Interviewer: One arginine on the target stands out, because a glutamate and an asparagine of the starting binder both reach for it. The target is a RidA family protein from bacteria, and the binder is a nanobody. Here are the two chains, each numbered sequentially from its first residue.
Target sequence: MSKEHFNPPSLFQSLAHGFSQAVSSGPGRTVYISGQTAWNAEREIVGGNDLERQTHEAFRNLKTAIEEARGTIDDIVAIRIYVVNYDSKAGSIVGKVLRQYFNAPKPPASTWVGVQALASPDFLIEIEAVAVIE
Starting nanobody sequence: QVQLQESGGGLVQAGGSLRLSCAASGNIISRGWNGWYRQAPGKEREFVASINPEGILAYADSVKGRFTISRDNAKNTVYLQMNSLKPEDTAVYYCAVIVLDDNDPFMSNEYWGQGTQVTVSS

Folding the sequences together gives this model.
């Protein structure tokens, strides 16, 4: 009937880290959300060269995009996070911010990848998402 | 080594209330993901409630509005206030604290209590 989140005990405990092992959606309107970066409407970087600040802005922009489609952050079923020159310390920074937006029991599925560069040299992070609005 | 001790379980009539406590022997409650799980006979362990490291609360749909998670960092204790209890809430309740590594997003230390029985009679 509705969206389900799967976190089998045979897989590591991802809920504490802000994501589910799998998410299935029920019927609804699927929204594909372009990757969000730390640009404002004038294409100026919010947060300078600070990963934490850029991550906050990217999530804020993600929230703005889903709200324009008349959904909420809770309607997001999957995200992909792209981090320039990823290392474990960068990942811990991103994780701290992510857990402010997504929390148990129903966080989205999540994939994080390190990349050499994004479409602008000023981007440290980009976040794409898929939502299903019921 | 840090240990978790649950208390407050017992037998209660449907509609009643119980308050579970989970005391940690070390200073991990304020720094960790604090959660309650439960396991009924013949069922898998299921999530009940949590407080994440950033202080954000979460509840399973089956308990939302009836259960409240809270913590007292000074007492190094997390609580689960359970109101309007139903026979379906009968289970062993486990507390868990998961302390995330500041320098590695997927490294963590997990601490689990021994469980406390909650029985709700009709």
């Amino acid at each position: 009937m509705s969206k389900e989140h799967f976190n089998p005990p045979s897989l590591f405990q991802s809920l504490a880290h802000g994501f589910s092992q799998a998410v299935s959606s029920g019927p609804g309107r699927t929204v594909y959300i372009s990757g969000q970066t730390a640009w404002n409407a004038e294409r100026e970087i919010v947060g300078g060269n600070d990963l934490e600040r850029q991550t906050h802005e990217a999530f804020r922009n993600l929230k703005t995009a889903i709200e324009e489609a008349r959904g909420t952050i809770d309607d997001i079923v999957a995200i992909r996070i792209y981090v320039v020159n990823y290392d474990s310390k960068a990942g811990s920074i991103v994780g701290k911010v992510l857990r402010q937006y997504f929390n148990a029991p129903k966080p989205p599925a999540s994939t994080w990848v390190g990349v050499q560069a994004l479409a602008s040299p000023d981007f440290l992070i980009e976040i794409e998402a898929v939502a299903v609005i019921e | 080594q840090v240990q978790l001790q649950e208390s407050g379980g017992g037998l209660v009539q449907a509609g009643g209330s119980l308050r579970l406590s989970c005391a940690a022997s070390g200073n991990i409650i304020s720094r960790g993901w604090n959660g309650w799980y439960r396991q009924a006979p013949g069922k898998e362990r299921e999530f009940v409630a949590s407080i994440n490291p950033e202080g954000i609360l979460a509840y399973a749909d089956s308990v939302k509005g009836r259960f409240t998670i809270s913590r007292d960092n000074a007492k190094n204790t997390v609580y689960l206030q359970m109101n309007s209890l139903k026979p379906e809430d009968t289970a062993v309740y486990y507390c868990a604290v998961i302390v995330l590594d500041d320098n590695d997003p997927f490294m963590s230390n997990e601490y689990w209590g021994q469980g406390t029985q909650v029985t709700v009679s009709s």
Which arginine is it, and what surrounds it?

Designer: It is R99 of the target. In the starting model, the nanobody's E54 forms a salt bridge with it, and the side chain of N52 hydrogen-bonds to its backbone. Both belong to CDR2, where I56 also rests against the target's Q100 and N103. CDR1 offers W33, which lies on the target's A16. CDR3 covers a neighbouring patch, with L100 near H17 and R99, P105 near S88, G91, S92 and W112, and F106 against F19 and W112. At the edge, framework residue D61 pairs with the target's K106. Everything here, structures and rankings alike, comes from a structure prediction model, and no experiment has tested it.

Interviewer: Start with W33F/P53V. The first edit swaps one aromatic residue for a smaller one in CDR1, and the second replaces a proline in CDR2. What happens?

Designer: The mutant is predicted to improve binding, so both edits are carried forward. W33 touches A16 of the target, while F33 touches both A16 and A104. Position 53 stays on the fringe of R99 either way. Elsewhere, the binder's S108 gains a hydrogen bond to H17, and E110 and W112 now contact Q13, while Y37 loses its hydrogen bond to Q13 and D104 its contact with S88. A smaller aromatic ring may simply suit the small alanines better, but the two edits arrive together and neither can claim the gain.

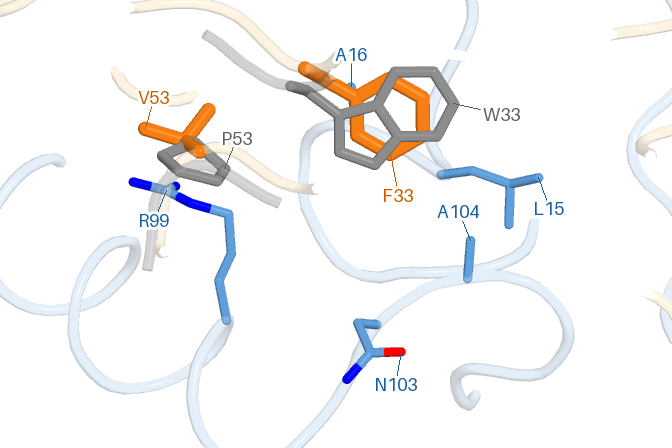
Close-up of W33F/P53V, with the old side chains in gray, the new ones in orange and the target's L15, A16, R99, N103 and A104 in blue. Each close-up shows one of several predicted models, with close polar atoms joined by dashes; the description keeps to bonds found in a majority of the models.

Interviewer: The parent sequence now has F33 and V53. What does F33Y/A58E do, adding a hydroxyl in CDR1 and a charged side chain in CDR2?

Designer: It is predicted to be severely damaging, and the parent sequence stands. In the parent, F33 lies against A16 and A104 of the target, and A58 also touches A104. For the mutant, the model gives no placement of either new side chain that can be trusted. A likely reason is that both edits put polar groups beside small, nonpolar alanines. Which of them does more harm is not something this mutant can show.

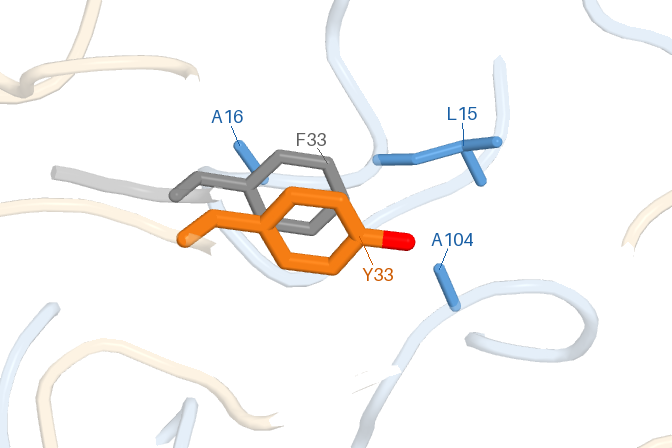
Close-up of F33Y, with the target's L15, A16 and A104.

Interviewer: Next is D102E in CDR3, which keeps the negative charge and lengthens the side chain. How does it fare?

Designer: It is predicted to be tolerated, ranking about level with the parent sequence, which is kept. D102 hydrogen-bonds to the target's S92 through its own backbone, and E102 does the same. Since the side chain isn't what makes that bond, a slightly longer acid probably changes little.

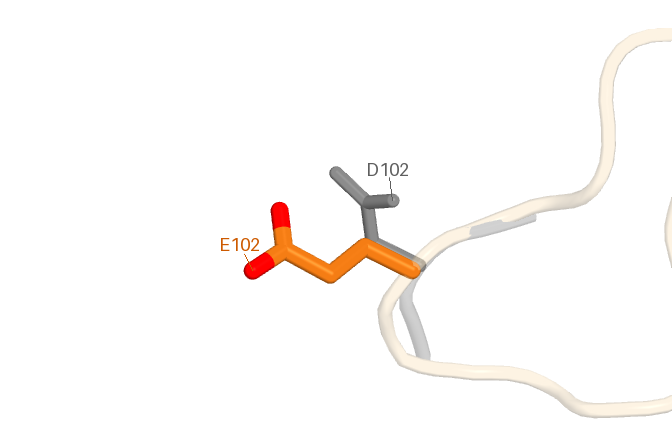
Close-up of D102E, where no target residue is close enough to be drawn.

Interviewer: What about N52H, which puts a ring in place of a small amide in CDR2?

Designer: This edit is predicted to destabilize the complex badly, so N52 stays. The asparagine side chain holds the backbone of the target's R99 with a hydrogen bond. With histidine there, the model no longer settles on a reliable position for the residue. Histidine can also form hydrogen bonds, so the trouble may lie in its larger, differently shaped side chain.

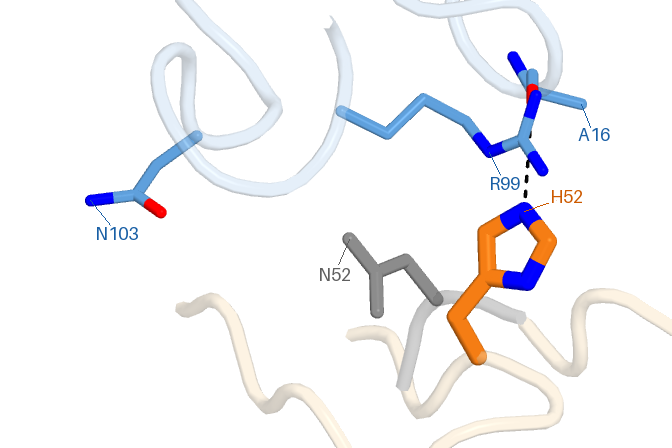
Close-up of N52H, with the target's A16, R99 and N103.

Interviewer: A58G removes the side chain at position 58 altogether. Does the model mind?

Designer: In silico, this mutant outperforms the parent sequence, and G58 is carried forward. A58 sits against A104 of the target, whereas G58 only grazes N103, A104 and P105. Contact is lost at the position itself, yet F33 now also reaches L15. Perhaps the missing methyl group gives the neighbouring surfaces a little more room.

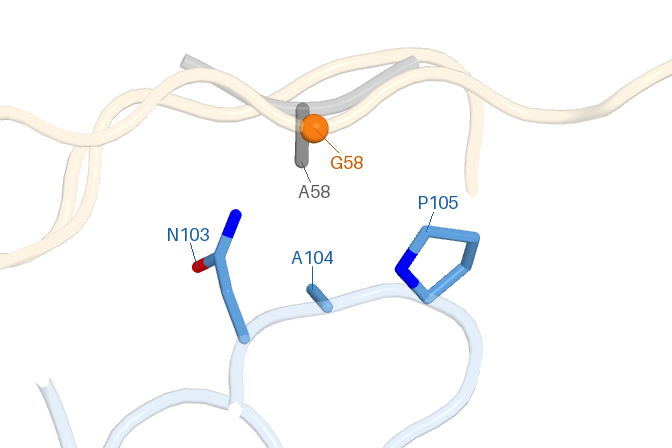
Close-up of A58G, with the target's N103, A104 and P105.

Interviewer: Now back to the arginine. What does E54W do, trading the acid for a large aromatic residue?

Designer: The modelled interaction gets much weaker, and the parent sequence keeps E54. That glutamate forms the salt bridge with the target's R99 and also touches Q100. The tryptophan has no dependable predicted position. Having no negative charge, it can't replace the salt bridge, which is probably a large part of the problem, though its bulk may matter too.

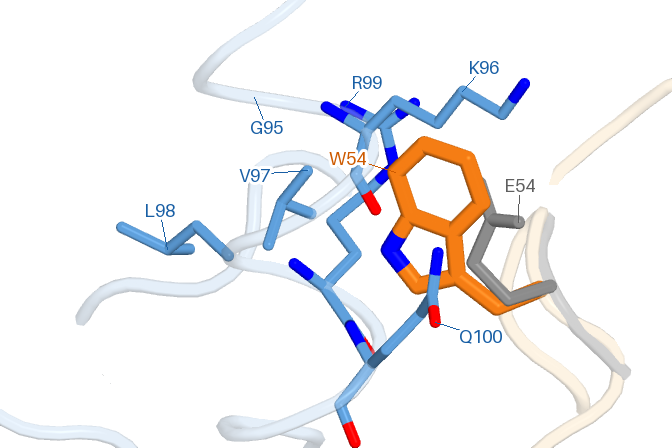
Close-up of E54W laid onto the parent's pose, with the target's G95, K96, V97, L98, R99 and Q100.

Interviewer: G58L goes the other way at position 58, from no side chain to a sizeable greasy one. What is the prediction?

Designer: It is predicted to impair binding severely, so glycine remains. G58 brushes past N103, A104 and P105 of the target, and the model can't place L58 there with any confidence. This edit stands alone, so the result belongs to position 58. Leucine is nonpolar, like the alanine it would meet, which makes size the likelier objection.

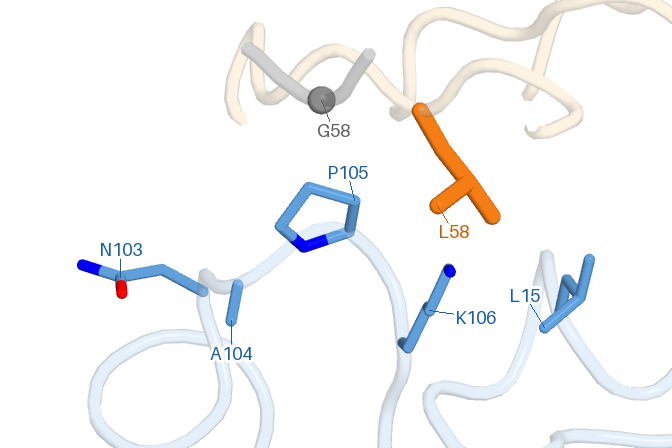
Close-up of G58L, with the target's L15, N103, A104, P105 and K106.

Interviewer: How about I56L/S108T, two conservative edits, one in CDR2 and one in CDR3?

Designer: The pair is predicted to be neutral, and neither edit is adopted. L56 keeps the contacts that I56 makes with the target's Q100 and N103, and T108 stays as loosely near H17 as S108 does. Some CDR3 contacts shift: D104 and P105 gain contacts around S88 and S92, while L100 lets go of H17 and E110 of Q13. Isoleucine and leucine are alike in size and greasiness, which fits the level result.

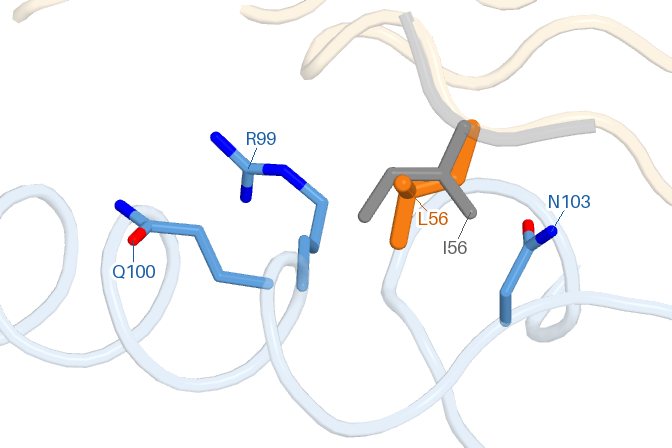
Close-up of I56L, with the target's R99, Q100 and N103.

Interviewer: N103D is in CDR3. It keeps the size of the side chain but adds a negative charge. Better or worse?

Designer: Neither, as the mutant is predicted to bind about as well as the parent sequence, which is retained. N103 of the nanobody lies loosely beside the target's S88, K89 and S92. In the mutant, the backbone of D103 hydrogen-bonds to S88. That bond doesn't depend on the new side chain, and the added charge seems to count for little here.

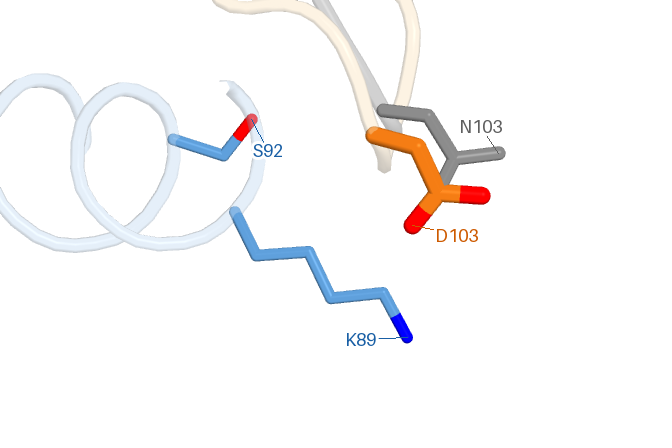
Close-up of N103D, with the target's K89 and S92.

Interviewer: S108P puts a proline into CDR3. Is the loop upset by it?

Designer: Not noticeably: the edit is predicted to be tolerated, with no real change in rank, and S108 stays. The serine has only a faint contact with the target's H17, and the proline has none that lasts. P105 also loses its contact with W112. Position 108 seems to contribute little in this parent, so there may be little to lose.

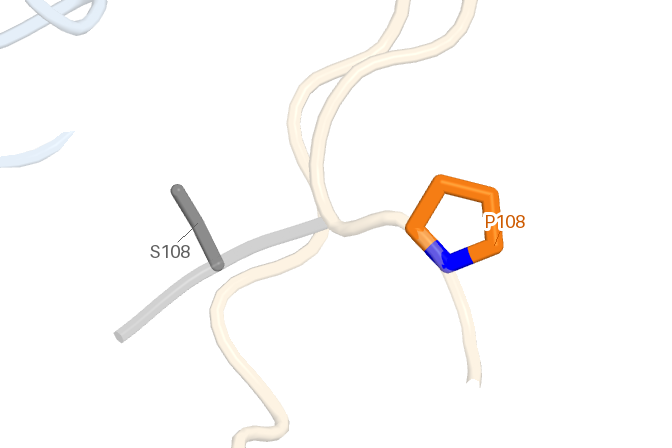
Close-up of S108P, with the parent binder laid onto the mutant's pose and no target residue close enough to be drawn.

Interviewer: What becomes of V53I/P105A, which enlarges a side chain in CDR2 and trims one in CDR3?

Designer: In silico it performs on a par with the parent sequence, so neither edit is kept. I53 lies lightly against A16 and R99 of the target, where V53 touches only R99. A105 keeps the backbone hydrogen bond to H17 and the contacts with G91 and W112, but gives up S88. Most of what position 105 does survives the smaller side chain, which may be why the ranking holds.

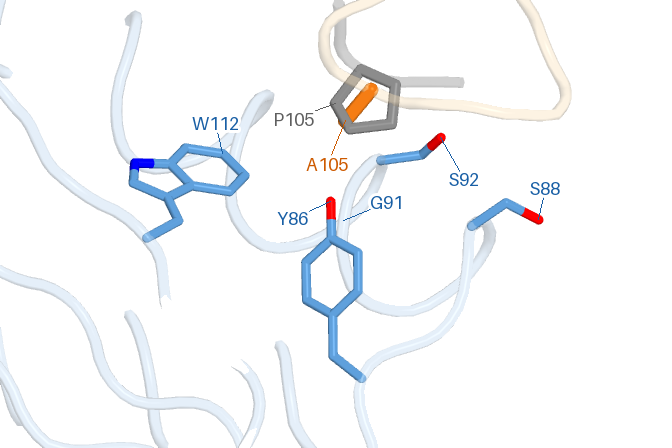
Close-up of P105A, with the target's Y86, S88, G91, S92 and W112.

Interviewer: Then E54Q/I56Q places two neutral, polar glutamines in CDR2. What is the effect?

Designer: Binding is predicted to be impaired, clearly though not drastically, and the parent sequence is unchanged. Q54 holds no lasting contact with the target, so the salt bridge to R99 disappears. Q56 keeps only a loose touch on R99, Q100 and N103. The hydrogen bond from N52 to R99 goes as well, and so does F106's contact with W112, despite new contacts from E44 to P9 and from D104 to S88 and S92. Glutamine has no charge to offer the arginine, a plausible cause, but the share owed to position 56 stays unknown.

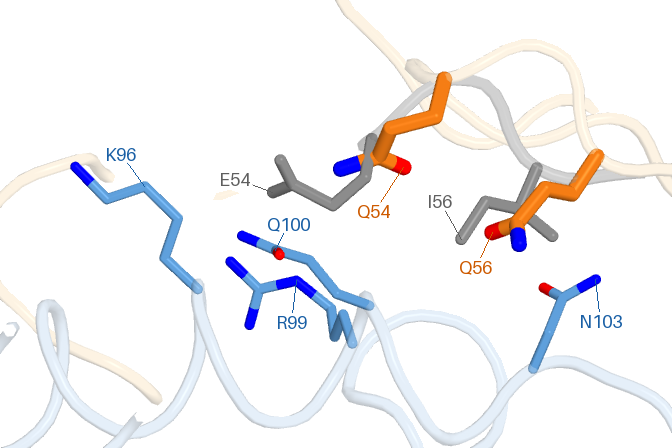
Close-up of E54Q/I56Q, with the target's K96, R99, Q100 and N103.

Interviewer: P105A comes up again in G32A/P105A, this time with a small addition in CDR1. Where does that lead?

Designer: The pair is predicted to be advantageous, and both edits join the parent sequence. The contacts don't explain why. Neither G32 nor A32 has a stable contact with the target, and A105 again keeps H17, G91 and W112 while giving up S88. P105A ranks level when paired with V53I, so G32A might matter more, but no mutant tests it alone.

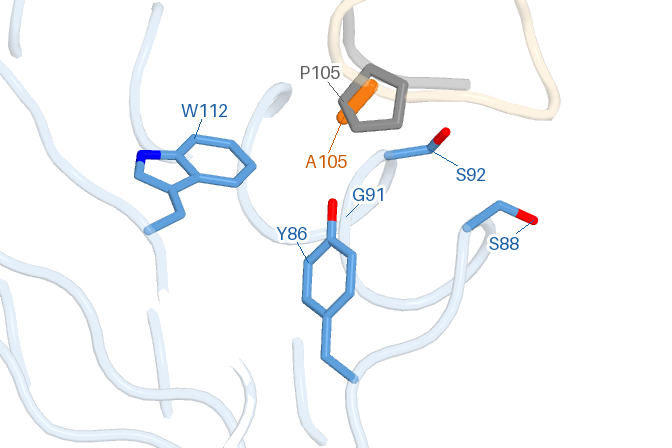
Close-up of P105A in the G32A/P105A mutant, with the target's Y86, S88, G91, S92 and W112.

Interviewer: With A32 and A105 in place, what does L57N/S108L do? One edit makes CDR2 more polar, the other makes CDR3 greasier.

Designer: It is predicted to be strongly destabilizing, and the parent sequence stays as it is. The backbone of L57 hydrogen-bonds to the target's N103, and N57 is left with only a slight touch. S108 now hydrogen-bonds to H17, which L108 can merely lie against. E110 also loses its bond to the backbone of Q13. Leucine can't form the serine's hydrogen bond, but neither can the proline tolerated earlier, so that loss alone looks like a thin explanation. The two edits remain unseparated.

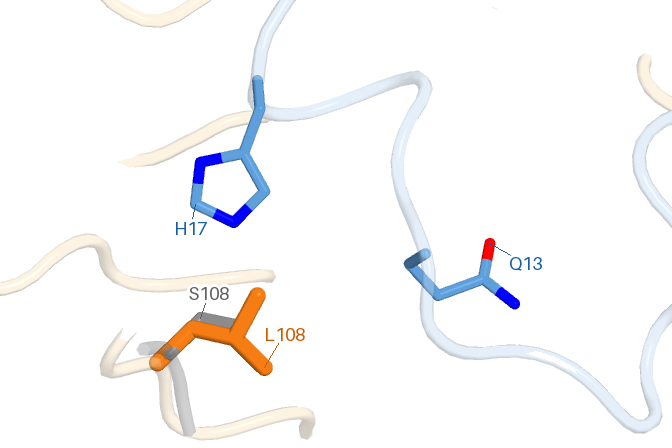
Close-up of S108L, with the target's Q13 and H17.

Interviewer: D101Y replaces an acid in CDR3 with a large aromatic residue. What does the model say?

Designer: It says the swap is tolerated, with predicted binding about the same and D101 retained. Both D101 and Y101 only skim the target's S92. Around them, D104 gains a backbone hydrogen bond to S92 and L100 loses its contact with A16. Position 101 probably sits far enough out for size and charge to matter little.

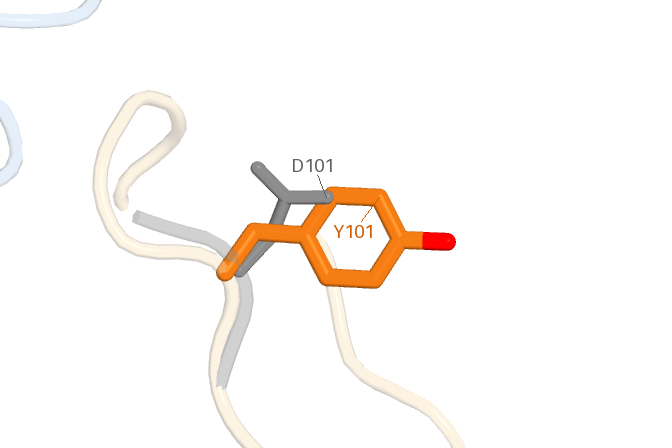
Close-up of D101Y, where no target residue is close enough to be drawn.

Interviewer: And F33T/L100M, which takes the aromatic ring out of CDR1 and swaps one greasy residue for another in CDR3?

Designer: It underperforms the parent sequence by a wide margin in silico, so F33 and L100 stay. F33 covers L15, A16 and A104 of the target, and T33 reaches only A16. M100 keeps all of L100's neighbours: A16, H17 and R99. E110 and W112 loosen their hold on Q13, while a few backbone hydrogen bonds appear elsewhere. The small, partly polar threonine can't cover what the ring covers, which is the likelier cause, though L100M isn't tested separately.

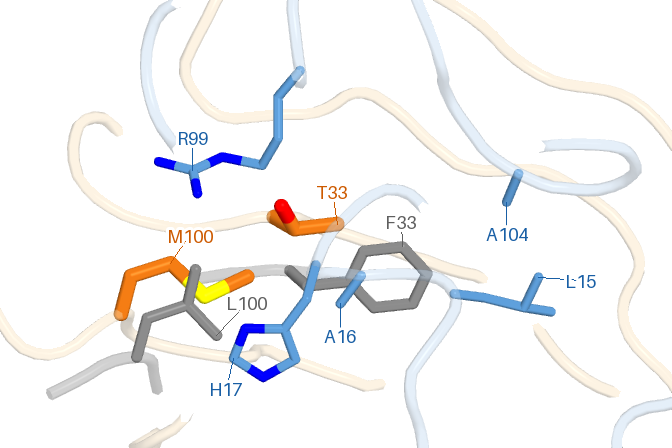
Close-up of F33T/L100M, with the target's L15, A16, H17, R99 and A104.

Interviewer: L100P/D102E brings back the longer acid, now beside a proline. How does that pair do?

Designer: It is predicted to weaken the complex, a plain loss rather than a collapse, and neither edit is accepted. L100 contacts A16, H17 and R99 of the target, but P100 only skims H17. E102 keeps the backbone hydrogen bond to S92. D102E alone ranks level in an earlier parent, so suspicion falls on L100P, perhaps because proline offers less greasy surface. Still, the pair isn't separated here.

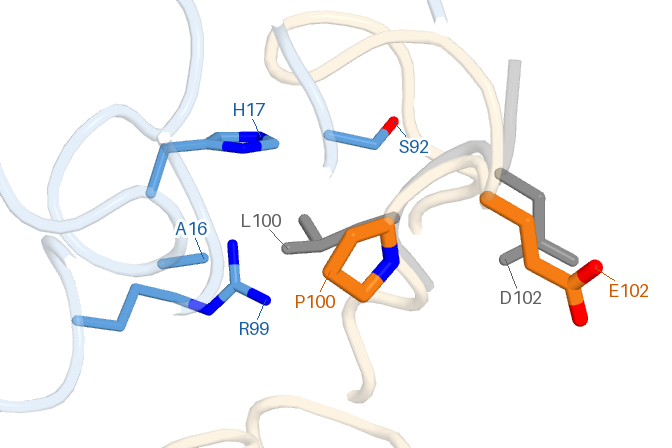
Close-up of L100P/D102E, with the target's A16, H17, S92 and R99.

Interviewer: So which sequence comes out on top?

Designer: The best design is the parent sequence that carries G32A, W33F, P53V, A58G and P105A. It is predicted to bind far better than the starting nanobody, although the model is only moderately confident in the interface.
Final nanobody sequence: QVQLQESGGGLVQAGGSLRLSCAASGNIISRAFNGWYRQAPGKEREFVASINVEGILGYADSVKGRFTISRDNAKNTVYLQMNSLKPEDTAVYYCAVIVLDDNDAFMSNEYWGQGTQVTVSS

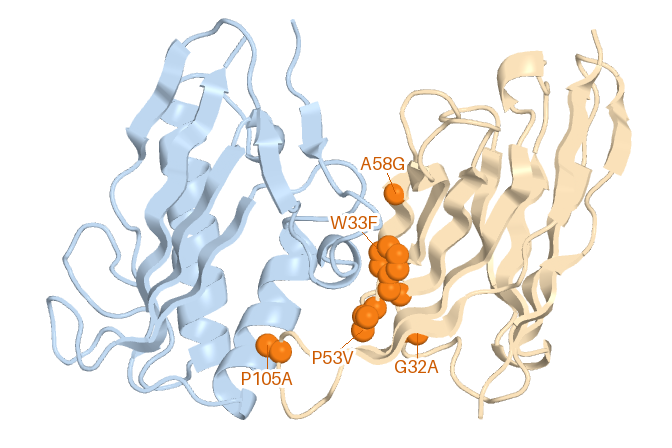
The whole final complex, with the target in pale blue, the nanobody in pale orange and the side chains that differ from the start as orange spheres.

Interviewer: What, then, does this target want from a binder?

Designer: Around R99, the predictions favor an acid at position 54 and asparagine at 52. Tryptophan at 54 fares very badly, and glutamine there belongs to a losing pair, so giving up the negative charge looks unwise. Histidine is a poor stand-in for N52.

Beside the target's L15, A16 and A104, they favor a plain aromatic ring at position 33. Phenylalanine appears in the better designs, while tyrosine and threonine appear only in mutants that rank far worse, each alongside another edit. Next to it, position 58 should stay tiny: glycine beats alanine, leucine alone is badly damaging, and glutamate is part of a failed pair.

Greasy side chains suit positions 56 and 100. Leucine can apparently replace isoleucine at 56, next to Q100 and N103, whereas glutamine there is doubtful. At 100, leucine spans A16, H17 and R99, proline is suspect, and methionine is unresolved. L57 is best left alone, since its one replacement sits in a failed pair.

The rest of CDR3 is more forgiving. Positions 101, 102 and 103 accept the edits tried on their own, and 102 and 103 meet S92 and S88 through their backbones. Alanine serves at 105, where the backbone bond to H17 persists. Position 108 takes proline, and apparently threonine, but leucine is in doubt. I98, F106 and D61 keep their contacts with the target in the final model, yet no edit tests them, so their importance is still a guess.